# Mutating a minibinder against a bacterial glycosyltransferase

Target glycosyltransferase: MKVIVVMPLAEQKGGGEMMLWDLMHQGRNAGVEWLVIFLEDGPMVEQVKSLGIDTRIVKSGRLRQVHRFIAAVFQIAAIARRERADMIVNWMWITHISGGLAAMLAGLPAVWYQLEVPSDKTWLVRLATLIPARAIVTLSKDGKQAQAQIWPHRPTPLVYPGVALDRFEPAALPSAEETRQKLGLPLHGPLIGIVGRLQRWKGMHVLVQAMSQVLQKYPDAHCVVVGGKHDLEPDYEEFLKAEIAALGLKERVIMAGLQRNIPEWVQAMDVFVHASDKEPFGIVIIEAMALGKPIIAGNAGGPTEIITDGVNGLLTPYGDADKLAIAILRYLDEQEFARNVGLAARQRACDFSTQRYAQNFIHTIRSAMPSVS

Starting minibinder: MFLSDEEKMALTKIVEDDDDDDHHHHHHHHHDRRRRQFAKFLIILGLIILEVLEMDDPDELYYRYF

Nothing was measured in the lab; every structure and outcome here is a computational prediction.

## P58→W and F66→W

The predicted binding call for P58→W with F66→W was a loss. W58, in the loop before binder helix 3, reached beyond target L63 to I97 and L124, while terminal W66 traded target I94 for G16 and L115. The binder's V52 lost target L124, and its D59 lost a hydrogen bond to the target L63 backbone, so the larger rings may have crowded their neighbours. The starting design remained the baseline.

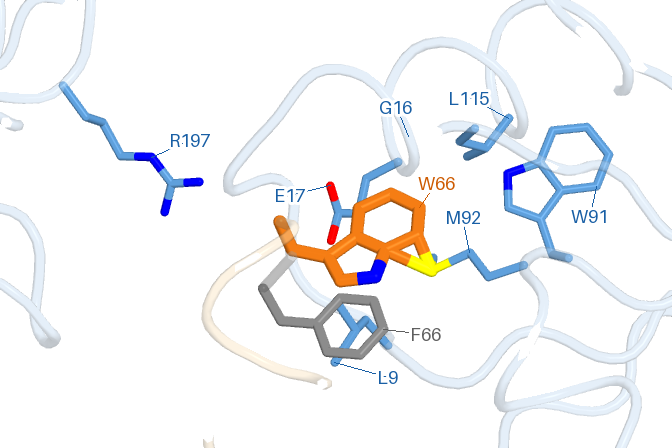
F66→W, old side chain in gray and new in orange, with target residues including L9, G16, M92 and L115 in blue. Throughout, dashed lines are the polar contacts of just the one model drawn; some don't hold up in repeat predictions, and the text doesn't count them.

## D59→Q and Y65→Q

Consider D59→Q and Y65→Q, both in helix 3. Predicted affinity fell far below the baseline, and the mutant could not be placed reliably. D59 had formed a salt bridge with target R62, which neutral glutamine cannot do, and Y65 had rested against target E116. Either loss could have mattered.

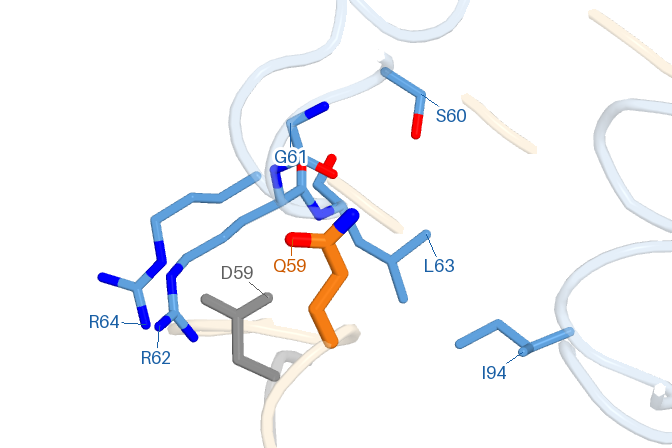
D59→Q, laid onto the earlier design's pose, near target R62, L63 and R64.

## K40→E and L53→D

Relative to the baseline, K40→E with L53→D was predicted to bind far worse, with no dependable docking arrangement. In helix 2, K40 had leaned on target M104, while L53 had no regular partner. Added negative charge, or aspartate's poor helix propensity, might have been responsible.

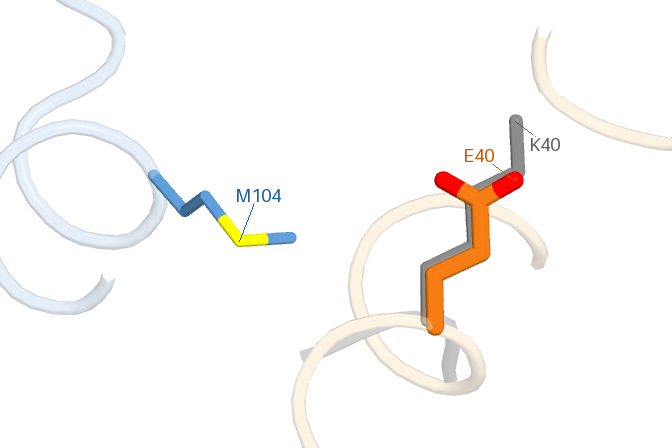
K40→E beside target M104.

## T12→M, H29→N and Y62→F

Per the model, T12→M, H29→N and Y62→F together probably boosted affinity. In helix 1, T12 had reached only target L130; the longer, flexible methionine also met W123, R126, L127 and W151. In helix 3, F62 kept target I94 and added P8, L9 and M92, a nonpolar patch that plausibly suited a ring without a hydroxyl. Loop residue N29 stayed clear of the target. This mutant became the baseline.

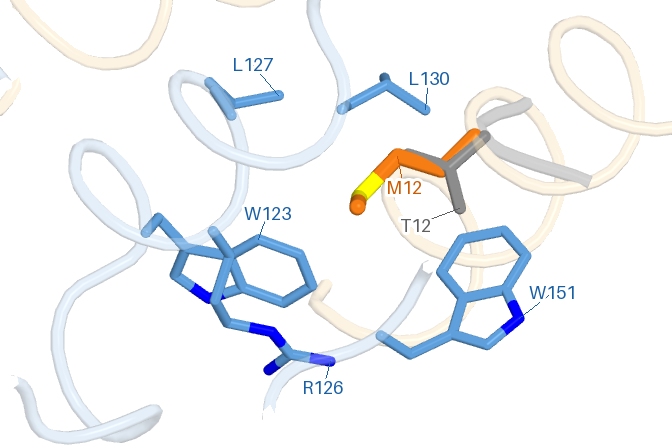
T12→M among target W123, R126, L127, L130 and W151.

## H23→R, F38→A and F66→R

Under H23→R, F38→A and F66→R, predicted affinity hardly moved. R66 gave up target L115 but formed a salt bridge with E17, and its backbone hydrogen-bonded to target R197 and H230. Meanwhile, binder L61 lost target W93, position 38 lost its faint touch on target L105, and position 23 remained unengaged. Gains and losses may have cancelled, and the baseline stood.

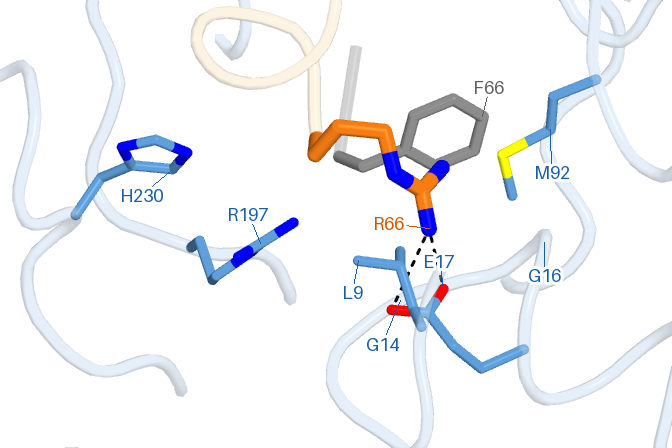
F66→R near target E17, M92, R197 and H230.

## V15→M, F38→N, I48→L and E60→F

The computed call for V15→M, F38→N, I48→L and E60→F was a large loss, with no trustworthy complex to inspect. Binder F38 and E60 had been peripheral, but V15 had rested on target L130, and I48, midway along helix 2, on target F69, I97 and L127. Reshaping these nonpolar contacts was a possible cause, though no mutation was isolated.

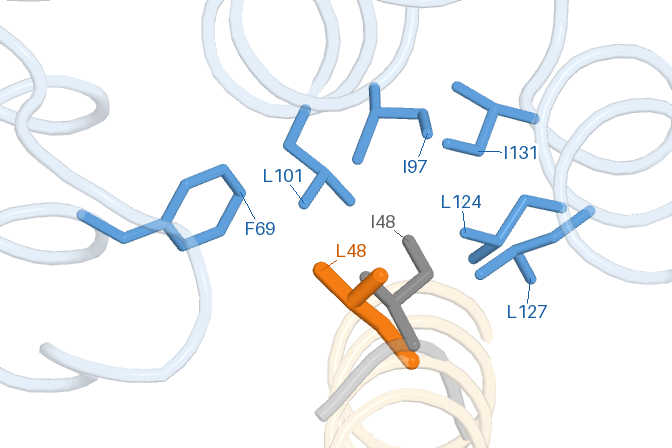
I48→L near target F69, I97 and L127.

## E16→V and D19→E

Consider E16→V with D19→E, in helix 1. Predicted affinity rose above the baseline. Valine kept the contacts with target W151 and P152, ring surfaces that likely preferred it to a carboxylate. D19 had lacked a steady partner, whereas glutamate, one methylene longer, formed a salt bridge with target R154. Both mutations were carried forward.

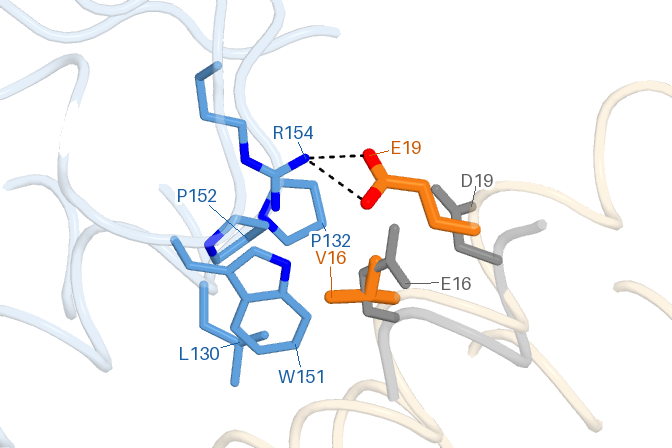
E16→V and D19→E near target W151, P152 and R154.

## V52→N, D57→N and Y63→V

Relative to the baseline, V52→N, D57→N and Y63→V were expected to bind much worse. N52, late in helix 2, hydrogen-bonded to the target L63 backbone but lost L124. Binder V63 no longer reached target L9, and N57 drifted from target R62 and R64. Binder D56 and D59 also lost hydrogen bonds, suggesting that the turn into helix 3 had loosened.

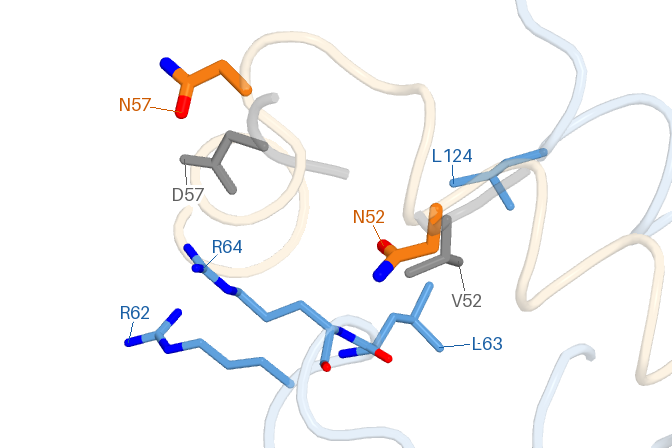
V52→N and D57→N near target R62, L63, R64 and L124.

## F38→L, F41→G, I48→K and F66→Y

Per the model, F38→L, F41→G, I48→K and F66→Y probably lowered affinity sharply, leaving the binder's placement uncertain. In helix 2, F41 had covered target V73, L101, M104 and L105. Glycine removed that ring, while lysine brought charge to I48's hydrophobic site. These seemed likelier causes than the milder changes at binder 38, beside target L105, and binder 66, beside target M92.

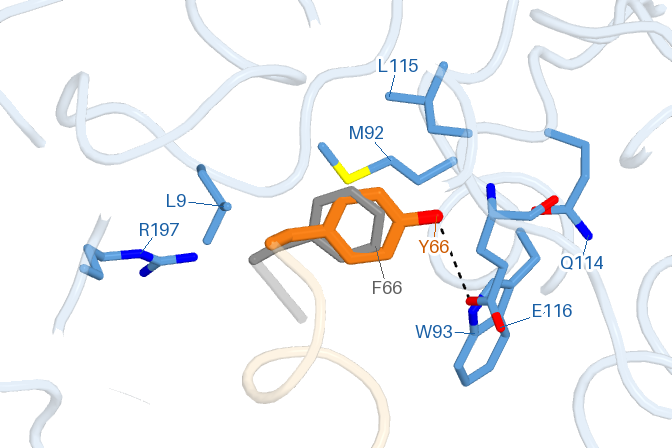
F66→Y near target M92, L115, E116 and R197.

## E54→D and F66→H

Under E54→D and F66→H, predicted affinity moved upward. Histidine lost target L115 but kept M92 and the backbone hydrogen bond to R197, and added a hydrogen bond to target E116. A small polar ring apparently suited this partly charged site. Position 54, ending helix 2, had no steady contact either way, though an indirect contribution remained possible. The pair entered the baseline.

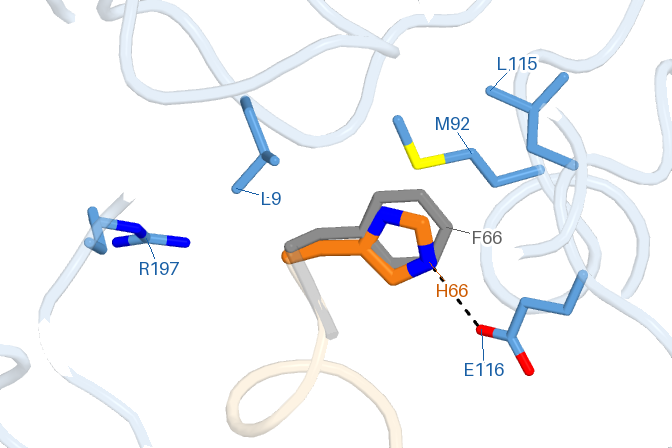
F66→H near target M92, L115, E116 and R197.

## V16→L and K40→W

The predicted call for V16→L with K40→W was a heavy loss. L16 kept target W151 and P152 and added L130, while W40 only grazed target M104, which lysine had lain against. These small contact changes did not explain so large a drop.

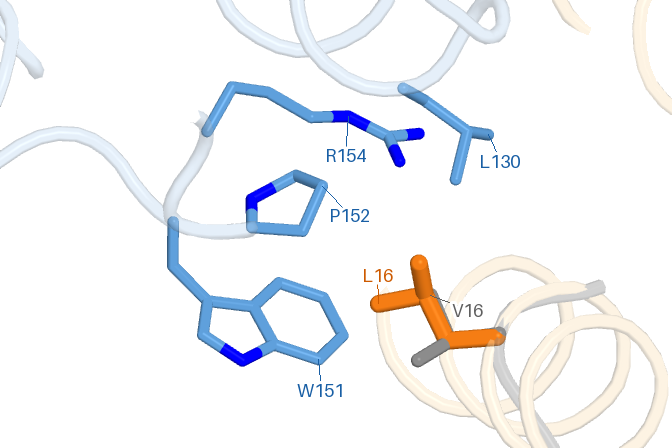
V16→L near target L130, W151 and P152.

## Q37→V and L47→R

Consider Q37→V with L47→R, both in helix 2. Computed affinity dropped steeply from the baseline. Position 37 still only brushed target M104, but R47 left target L127 and merely skimmed L130. Binder D5 and K8 both lost target W123, so a long, charged side chain here may have displaced helix 1.

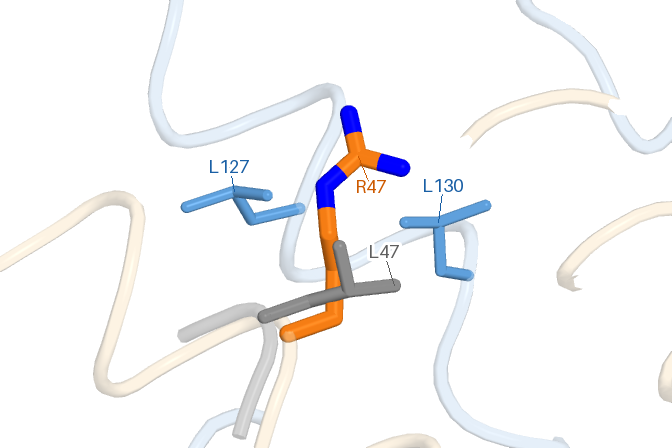
L47→R near target L127 and L130.

## H24→R, K40→R, E51→Q and Y65→R

Relative to the baseline, H24→R, K40→R, E51→Q and Y65→R were predicted to bind better. Q51, in helix 2, kept target W123, L124 and L127 while removing a charge from that nonpolar surface. R65 kept target W201 and reached E116, a chemically suitable acidic neighbour. The binder's own R64 gained contact with target L232, including a hydrogen bond to its backbone. R24 had no partner, and R40 made only slight contact with target M104. Credit could not be divided, and all four were kept.

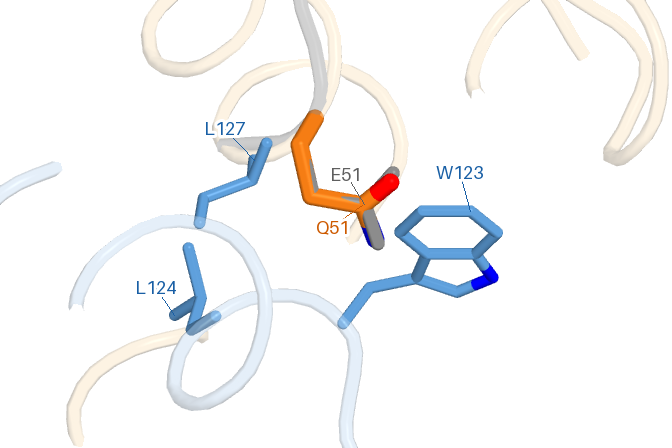
E51→Q near target W123, L124 and L127.

## F41→V, I48→T, Q51→I and V52→Y

Per the model, F41→V, I48→T, Q51→I and V52→Y probably weakened binding greatly. V41 lost target V73 and L101, T48 lost I97 and I131, and I51 retained only W123. Y52 reached target F69 and L124, but that apparently could not compensate for the thinner packing along helix 2.

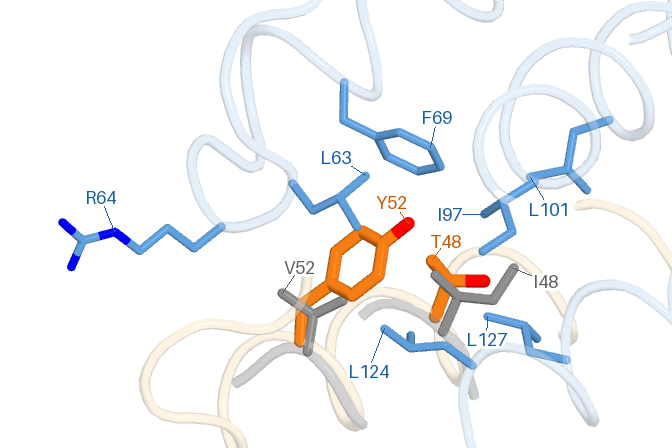
I48→T and V52→Y near target L63, F69, I97, L124 and L127.

## I48→V and M55→D

Under I48→V and M55→D, expected affinity stayed about level. Valine, nonpolar and β-branched like isoleucine, lost target I131 but held F69, I97 and L127. Loop residue D55 lost its backbone hydrogen bond to target R64 and most of its contact with L124. New salt bridges from binder D57 and D59 to target R62 perhaps compensated. Neither mutation was kept.

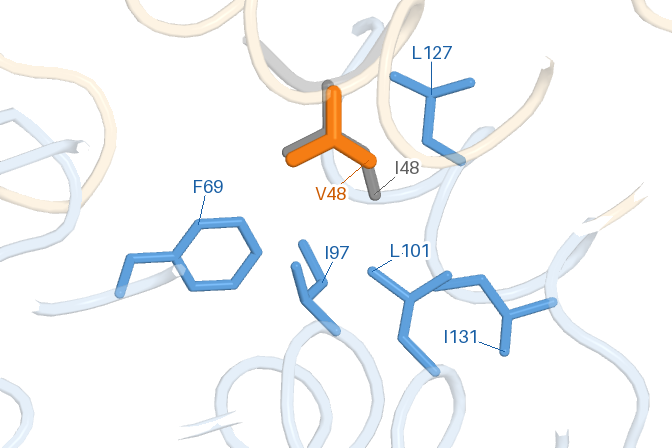
I48→V near target F69, I97, L127 and I131.

## L47→R and R65→H

The modelled call for L47→R with R65→H was a large loss. H65 lost target E116 and only brushed R197 and W201. R47 stayed against target L127, yet binder D5, K8 and M12 lost contacts with target W123. This repeat of the earlier helix 1 disturbance implicated R47, although it was never tested alone.

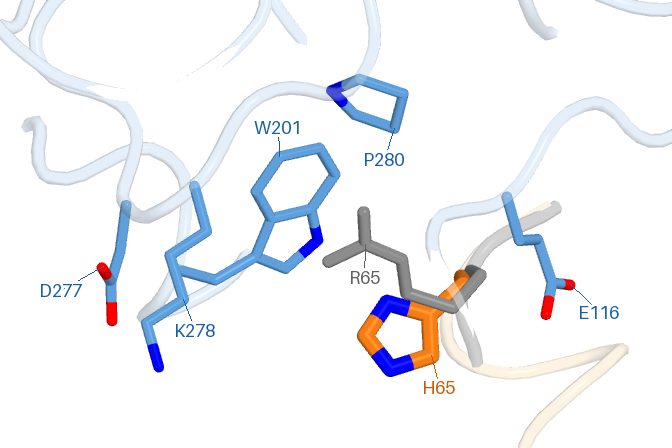
R65→H near target E116 and W201.

## F41→L, I48→F, I49→V and R65→Y

Consider F41→L, I48→F, I49→V and R65→Y. Predicted affinity fell below the baseline. L41 lost target V73, and F48 swapped target L127 and I131 for L63, while V49 kept target V66. Y65 lost target E116. Helix 2 remained hydrophobic, so shape may have mattered as well as chemistry.

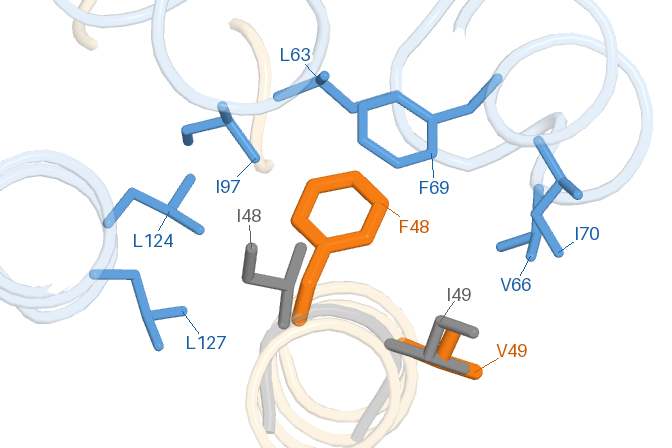
I48→F and I49→V near target L63, V66, F69 and I97.

## The best design and what the target wants

The best design carried T12→M, E16→V, D19→E, H24→R, H29→N, K40→R, E51→Q, E54→D, Y62→F, Y65→R and F66→H. It was predicted to bind far better than the start, with a confidently modelled interface.

Final sequence: MFLSDEEKMALMKIVVDDEDDDHRHHHHNHHDRRRRQFARFLIILGLIILQVLDMDDPDELFYRRH

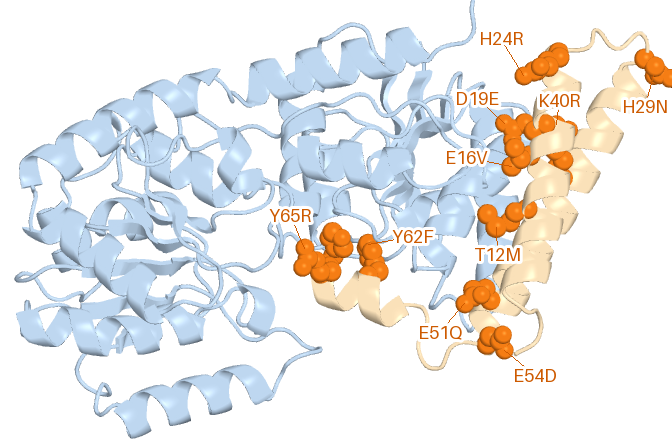
The final complex, with the target in pale blue, the binder in pale orange and side chains that differ from the start as orange spheres.

The predictions favored a well-fitted hydrophobic face on binder helix 2, built from F41, I44, L45, L47, I48, I49 and V52. It covered target V66, F69, V73, I97, L101, M104, L127 and I131. Position 41 did best as phenylalanine, 48 as isoleucine or valine, and 51 as neutral glutamine.

On helix 1, they favored methionine at 12, against target W123, L127, L130 and W151. Valine at 16 suited target W151 and P152, and glutamate at 19 reached target R154.

Toward the C-terminus, the favored chemistry was mixed. Binder D59 hydrogen-bonded to the target L63 backbone, and F62 sat against target P8, L9, M92, W93 and I94. Binder Y63 hydrogen-bonded to target R62, binder R64 paired with target E233, and R65 and H66 met target E116.

The predictions argued against arginine at binder 47, smaller side chains at 41, polar or bulky ones at 48 and 52, and glutamate or tryptophan at 40. Because every mutant combined mutations, these preferences remained inferences about individual positions.